Target, a VapC45 PIN-like domain-containing protein from Geminocystaceae: MSKHHKFKHTYFIDRTLGKSVAKALQNLGVKVELHKNHFPSNSPDIEWLPIVSKKGWVVLTKDTNIGRNILEIKAMAYFKAKVFTLVSADLNNAKMIEIFEQTIEKIDNFATTNTAPFIAKIYKNSTIKLWKNHTKLNKNLKQK

Starting nanobody, numbered sequentially along the chain: EVQLVESGGGLVQAGGSLRLSCVASGIDIGTYILAWYRQPPGNERDWVATIFEDATEYADSVKGRFTVSRDNAKNTLYLQMNSLEPEDTATYYCWDRIDMIWGQGTLVTVSS

Structure prediction before any mutation:
Amino acid sequence: MSKHHKFKHTYFIDRTLGKSVAKALQNLGVKVELHKNHFPSNSPDIEWLPIVSKKGWVVLTKDTNIGRNILEIKAMAYFKAKVFTLVSADLNNAKMIEIFEQTIEKIDNFATTNTAPFIAKIYKNSTIKLWKNHTKLNKNLKQK
Amino acid sequence: EVQLVESGGGLVQAGGSLRLSCVASGIDIGTYILAWYRQPPGNERDWVATIFEDATEYADSVKGRFTVSRDNAKNTLYLQMNSLEPEDTATYYCWDRIDMIWGQGTLVTVSS
């Protein structure tokens, strides 16, 4: 972790990651917003995703279904969402914290330099791979 | 300016059907993200359905009974409600998710 890194983005932590990941990022000086502080627990992705995207918040999740529902994909494209999803397999909470602590500088730089909308995957080795880029997501909108 | 005007509400017996309309002005309904919400008496507004172009999604409580559609030529959003139950009693609103504009609502009362 670079001591000189100044985080540029606010990160929305969805319900799949939990508050311990959020706390760990806050301890590193990251601005975070928690789903539970803004939305009812039963709020569907189609309700909150446009709102957080319009606020310019970058989404952190491990929800494997995000980006698979066409209505959500269209909303992500329209609102220029930036979404990072953790590819997890049997990760305990401590391991998830470690991965995000090791990766958050890369995430912040990726979010700054990559054209919205996008969905990117975070891997256990702290690497980031673009899964759906702006071209792929924007195909789902009727062209204006 | 954007305006949404709902109509078609009324009193209906359980098991019956109603079709609600939302006429839009100031937007092109065919390119917008639009939703139906409902507010039961004394309760908060609940999400019912969302439509974006030809993609739709429904709350579990209404799946298979309610269908959202639009007529782009009339700039109108519809909610077809079948197999109505007393629990469907509410004021129904259409919502422009892009501009965050609500209609004034139309009351649906389902009697047993």

All structures and outcomes here come from computed models of the complex, not from measurements.

## Mutant 1: I98->Y

I98->Y, in the binder's CDR3, ranked lower than the starting design. The isoleucine had rested against target Y78 while its backbone hydrogen-bonded to target K54. The tyrosine mutant could not be placed reliably on the target, so its contacts were unknown. The larger ring may have been hard to fit beside Y78.

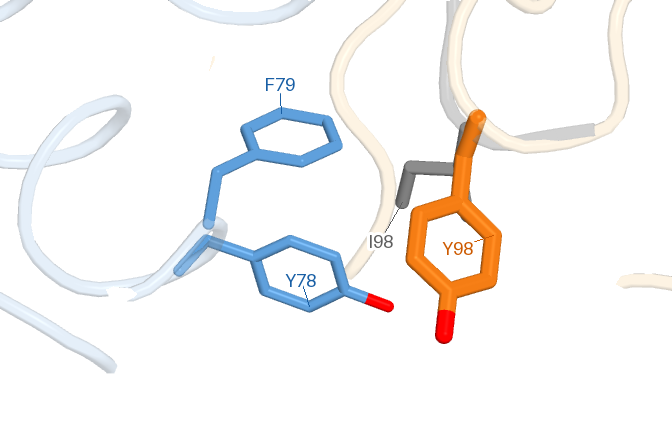
I98->Y overlaid on the earlier design's pose near target Y78 and F79, with the old side chain gray, the new one orange and target residues blue. Throughout, dashed lines are the polar contacts of just the one model drawn; the discussion ignores those that don't recur across predictions.

## Mutant 2: I33->M + T50->M

I33->M + T50->M was predicted to destabilize the complex relative to the start. Both binder positions had faced nonpolar surface: I33 in CDR1 lay against target Y78 and F79, and T50 in CDR2 against target I46 and L71. Methionine is chemically reasonable for such surroundings, but the model gave no trustworthy binding mode, and the effects of the two mutations could not be separated.

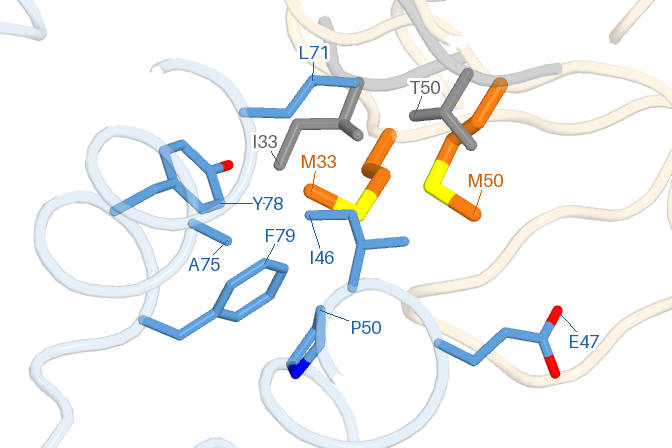
I33->M + T50->M with target I46, L71, A75, Y78 and F79.

## Mutant 3: D54->E

With D54->E in CDR2, the rank was essentially unchanged. The aspartate had only grazed target K74, whereas the longer glutamate formed a salt bridge with target K142. Elsewhere, binder R97 lost its hydrogen bond to the backbone of target I46, which may have offset the gain. The mutation was not kept.

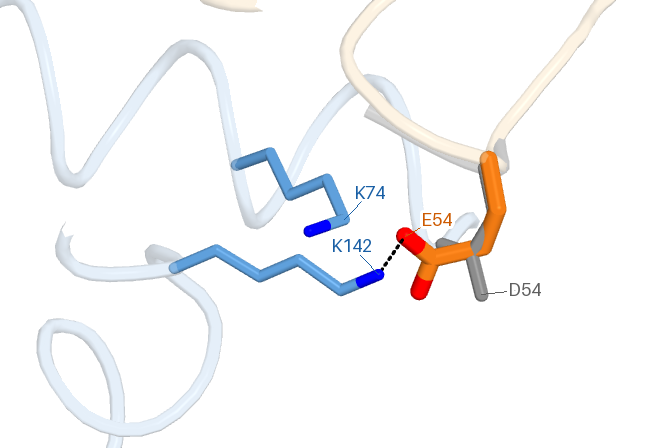
D54->E with target K74 and K142.

## Mutant 4: D54->M + A55->F

The CDR2 mutant D54->M + A55->F was expected to be a weaker binder than the start. Binder A55 had sat against target K74, with D54 at the fringe of the same lysine. The mutant's placement was too uncertain to interpret. Removing a negative charge near a lysine and replacing a methyl group with a large ring were both plausible costs.

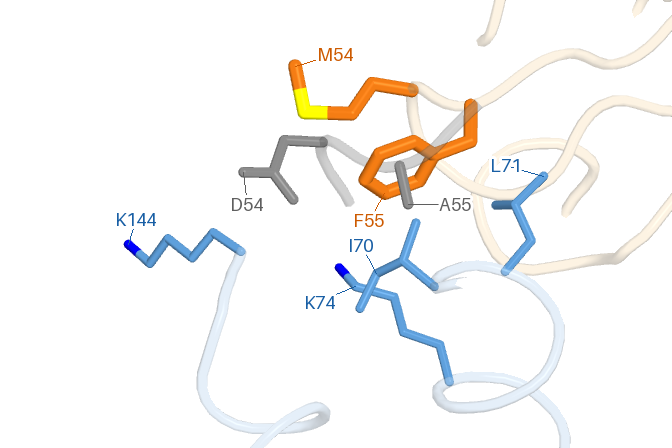
D54->M + A55->F with target I70, L71, K74 and K144.

## Mutant 5: E53->L + A55->H

E53->L + A55->H, also in CDR2, ranked below the start. Binder E53 had formed a salt bridge with target K74, and had both touched target K142 and hydrogen-bonded to its backbone. Leucine's side chain can make neither polar interaction, and histidine added bulk where A55 had met K74. Either could have mattered, as no dependable structure of the complex emerged.

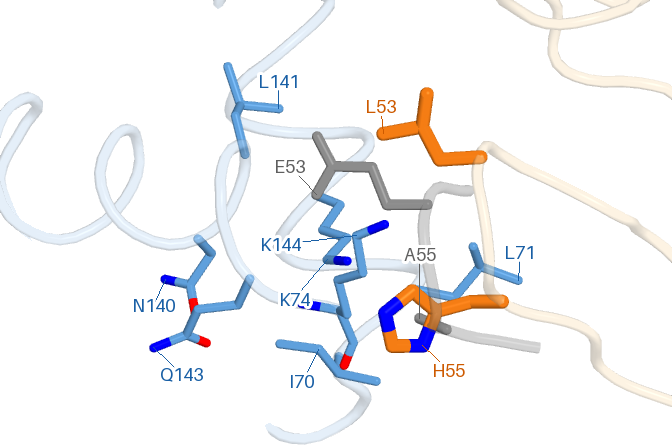
E53->L + A55->H with target L71, K74, L141 and Q143.

## Mutant 6: E53->D

On its own, E53->D was predicted to destabilize the complex, and the binder's position became uncertain. Aspartate kept the charge but shortened the side chain by one carbon. This suggested that glutamate's reach mattered for engaging target K74 and the backbone of target K142 together. The starting design remained the best design so far.

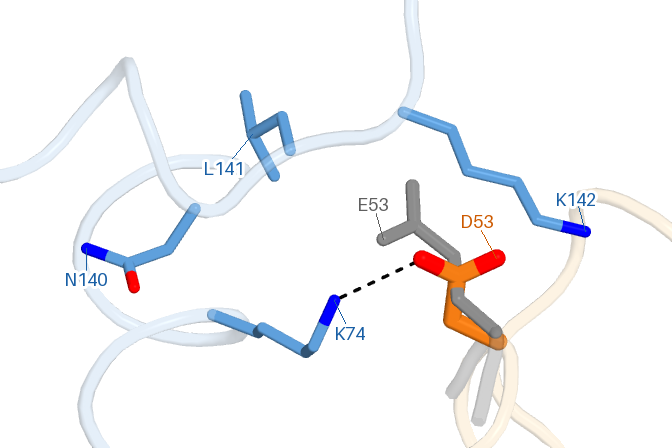
E53->D with target K74, N140, L141 and K142.

## Mutant 7: I33->M

The single CDR1 mutation I33->M ranked far higher than the start. Where isoleucine had touched target Y78 and F79, methionine kept F79 and reached target I46 in place of Y78. Its longer, unbranched side chain probably fitted this hydrophobic patch better. The gain came despite lost hydrogen bonds from binder E57 to target N69 and from binder R97 to the backbone of target I46.

This became the best design so far. It also pointed to T50->M, alone or in combination with M33, as the liability in mutant 2.

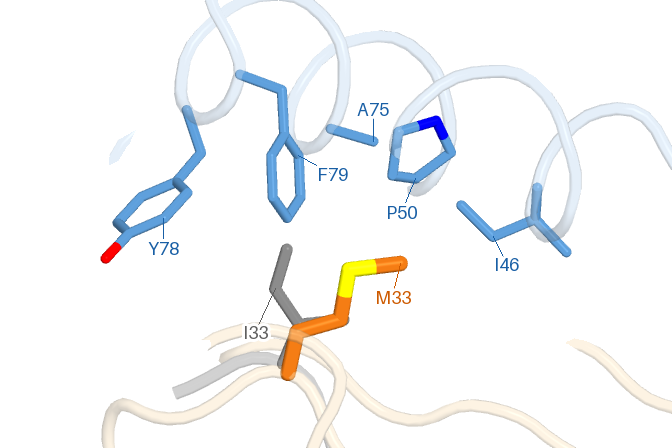
I33->M with target I46, A75, Y78 and F79.

## Mutant 8: I29->V + E57->Q

Adding I29->V + E57->Q gave what was expected to be a stronger binder, and both mutations were carried forward. Binder position 29, in CDR1, had no consistent contact with the target before or after. In CDR2, E57 had been sitting near the like charge of target E72, and the neutral glutamine lightly brushed target I46, N69, L71 and E72. Relief of that repulsion was the likelier explanation, although neither mutation was tested alone.

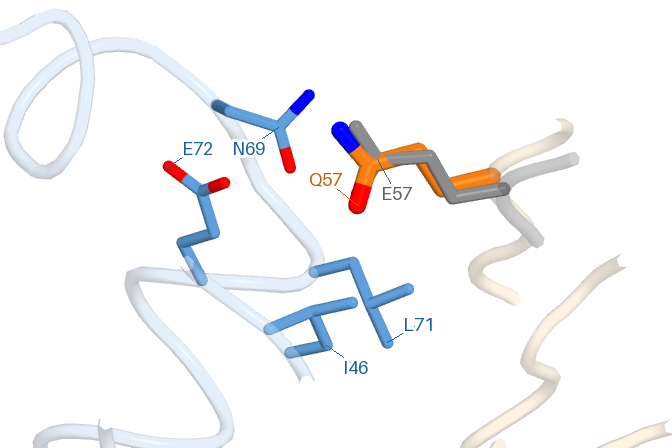
E57->Q with target I46, N69, L71 and E72.

## Mutant 9: E53->P + R97->Y

E53->P + R97->Y ranked far below the best design so far. Binder E53 had been anchoring CDR2 through its salt bridge to target K74, contacts with L141 and K142, and hydrogen bonds to the backbone of K142 and Q143. Proline retained none of these. The neighboring binder residues also let go, F52 of target L141 and D54 of a salt bridge with target K142.

In CDR3, tyrosine kept arginine's contacts with target P50 and F79 and hydrogen-bonded to the I46 backbone, but gave up the salt bridge with target E47. Binder Y37 lost its hydrogen bond to E47 as well. With polar contacts lost in both regions, this mutant alone could not apportion the cost.

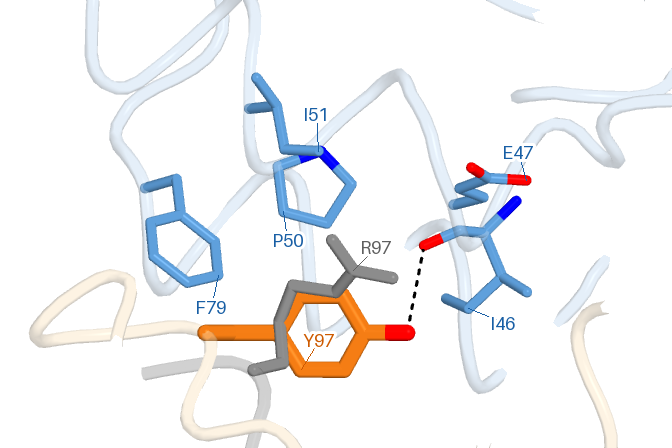
R97->Y with target I46, E47, P50 and F79.

## Mutant 10: F52->Y + A55->P

A large destabilization was predicted for F52->Y + A55->P in CDR2. Binder F52 had nestled among target K74, Y78 and L141, and A55 against target L71 and K74. The mutant had no reliably modelled orientation. An added hydroxyl may have been awkward in that largely nonpolar site, or proline may have distorted the loop.

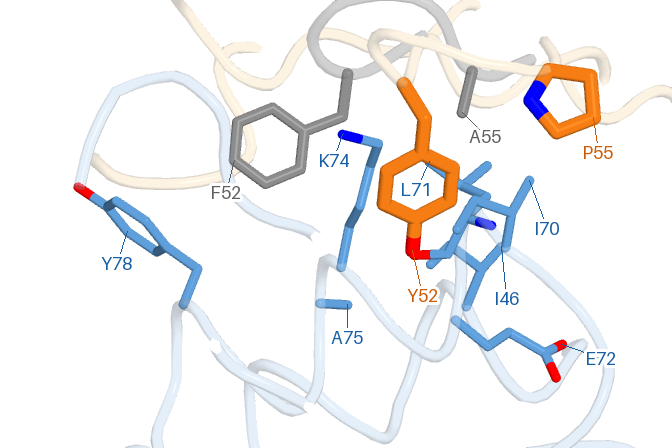
F52->Y + A55->P overlaid on the earlier design's pose near target L71, K74, A75 and Y78.

## Mutant 11: T50->E + E53->Q

T50->E + E53->Q ranked about level with the best design so far and was not adopted. At binder position 50, glutamate touched target I46 and L71 just as threonine had. Q53 replaced the salt bridge to target K74 with a hydrogen bond and still bonded to the K142 backbone, though it no longer reached L141 or Q143. Binder R97 lost its salt bridge and hydrogen bond with target E47.

Set beside E53->D, this suggested that length and hydrogen bonding mattered more than charge at position 53, although T50->E could have masked a cost.

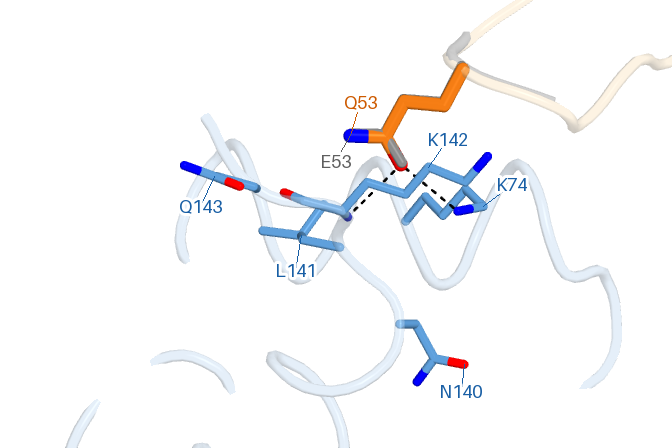
E53->Q with target K74, L141, K142 and Q143.

## Mutant 12: T31->P + E53->V

T31->P + E53->V was expected to be a much weaker binder. The backbone of binder T31, in CDR1, had hydrogen-bonded to target Q143, next to the stretch held by E53. Neither proline nor valine kept a stable contact, and the nanobody shifted on the target. Binder Y32 moved onto target Y78 and F79, while M33 lost I46 and F79. Releasing the target's C-terminal loop probably allowed the shift, with either mutation a possible cause.

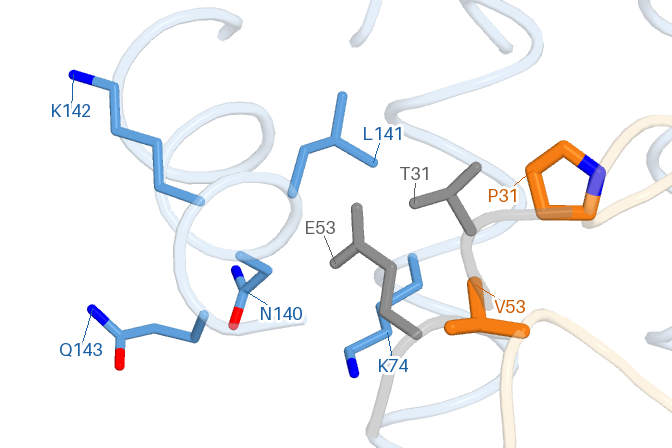
T31->P + E53->V with target K74, L141, K142 and Q143.

## Mutant 13: R97->Y + M100->E

The CDR3 pair R97->Y + M100->E was predicted to stabilize the complex greatly, and it became the best design so far. Y97 gave up arginine's interactions with target E47 and F79 but stayed against P50. It hydrogen-bonded to the backbone of target I46 and, through its own backbone, to target K54. At binder position 100, methionine's contact with target I51 gave way to a glutamate salt bridge with K54.

The polar interactions of CDR3 thus moved from E47 toward K54, a lysine well suited to an acidic partner. Neither mutation could be credited alone, but the result made E53->P the likelier source of the drop in mutant 9.

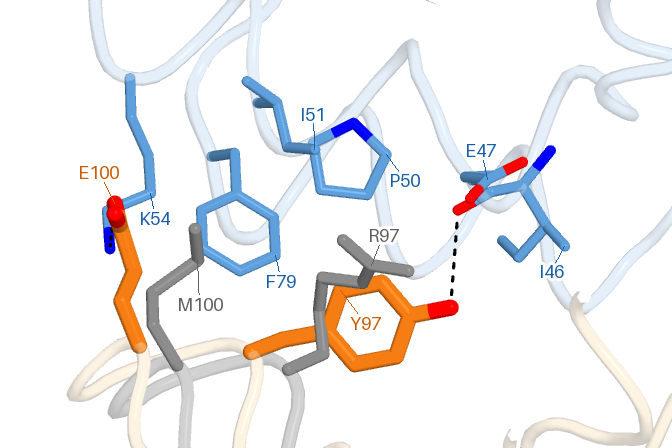
R97->Y + M100->E with target I46, E47, P50, I51 and K54.

## Mutant 14: F52->L + D54->I

Against this new reference, F52->L + D54->I ranked far lower. Leucine at binder position 52 still met target K74 and Y78 but no longer L141. D54 had by now been forming salt bridges with target K74 and K142, whereas isoleucine made no lasting contact. Binder T31 and E53 also lost their hydrogen bonds to target Q143. New contacts with target Y78 and F79 apparently did not make up for the looser hold on the C-terminal loop.

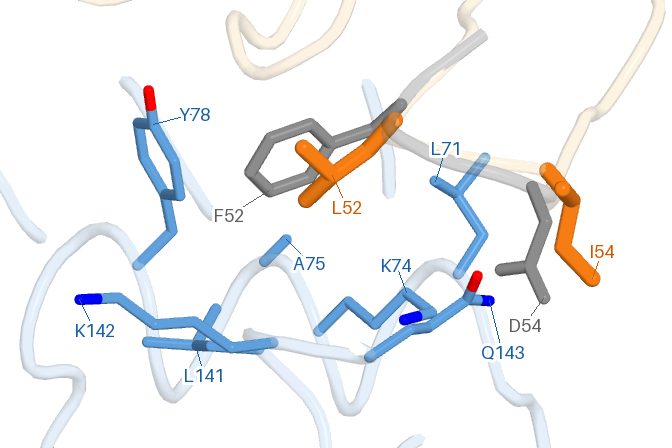
F52->L + D54->I with target K74, Y78, L141, K142 and Q143.

## Mutant 15: F52->Y + A55->V

For F52->Y + A55->V, the expectation was a much weaker binder than the best design so far. Valine kept alanine's contacts with target L71 and K74 and added I70, but tyrosine retained only K74, losing Y78 and L141. Binder T31, M33 and E53 lost contacts with target Q143, I46 and L141, respectively. Extra bulk at either position may have pushed CDR2 out of its fit.

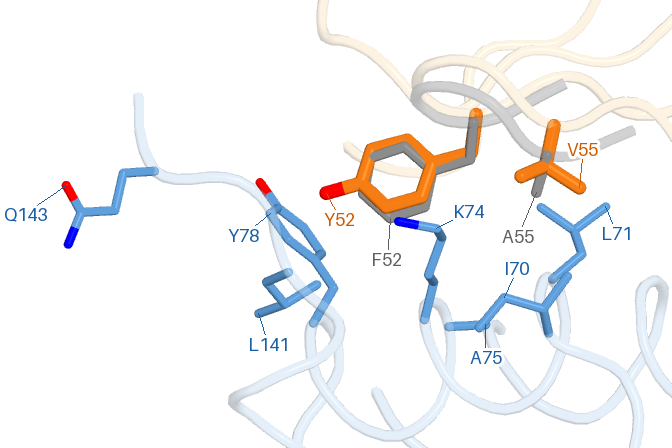
F52->Y + A55->V with target I70, L71, K74, Y78 and L141.

## Mutant 16: F52->W

F52->W alone ranked lower than the best design so far. Tryptophan kept phenylalanine's contacts with target K74, Y78 and L141 and added L71 and A75. However, binder T31 lost its hydrogen bond to target Q143, and E53 lost both L141 and its hydrogen bond to the K142 backbone. The larger ring seemed to gain its own contacts at its neighbors' expense, and it was not kept.

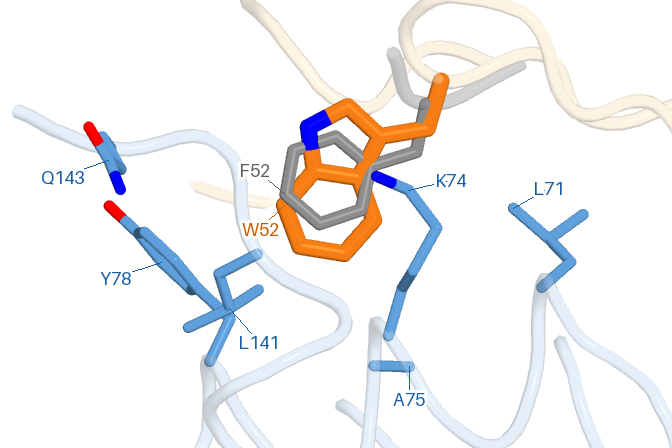
F52->W with target L71, K74, A75, Y78, L141 and Q143.

## What the predictions favored

The best design overall was mutant 13, which ranked far higher than the start and had a confidently predicted interface. It carried I29->V + I33->M + E57->Q + R97->Y + M100->E.

Final sequence: EVQLVESGGGLVQAGGSLRLSCVASGIDVGTYMLAWYRQPPGNERDWVATIFEDATQYADSVKGRFTVSRDNAKNTLYLQMNSLEPEDTATYYCWDYIDEIWGQGTLVTVSS

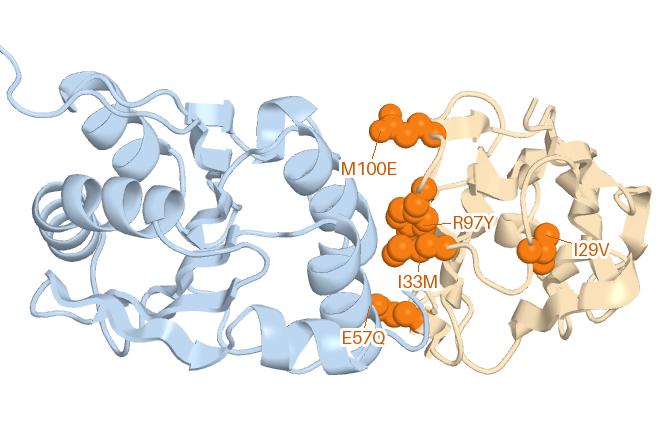
The whole final complex, with the target pale blue, the binder pale orange and the side chains that differ from the start as orange spheres.

The predictions favored nonpolar cover for the target's helical surface. Methionine at binder position 33, against target I46, A75 and F79, was the only improvement traced to a single mutation. Phenylalanine suited position 52, among target K74, Y78 and L141, and isoleucine suited position 98, beside Y78. The framework residues W47, against target P44 and I46, and Y37, hydrogen-bonded to target E47, also contributed contacts but were never varied.

Around that surface, the models favored polar partners matched to the target's charges. Binder position 53 called for a side chain long and polar enough to join target K74 to the backbone around K142, with glutamate retained and glutamine apparently tolerated. Acidic residues suited position 54, near target K74 and K142, and position 100, facing target K54 and introduced together with Y97. Neutral glutamine appeared preferable at position 57, near target E72.

The predictions argued against shortening E53, replacing F52, or putting tyrosine at 98. On the evidence of paired mutations, they also disfavored nonpolar residues at 53 or 54, anything larger than alanine at 55, methionine at 50 and proline at 31. Above all, they favored keeping the hold on target L141 to Q143, since extra hydrophobic contacts elsewhere repeatedly failed to make up for loosening it.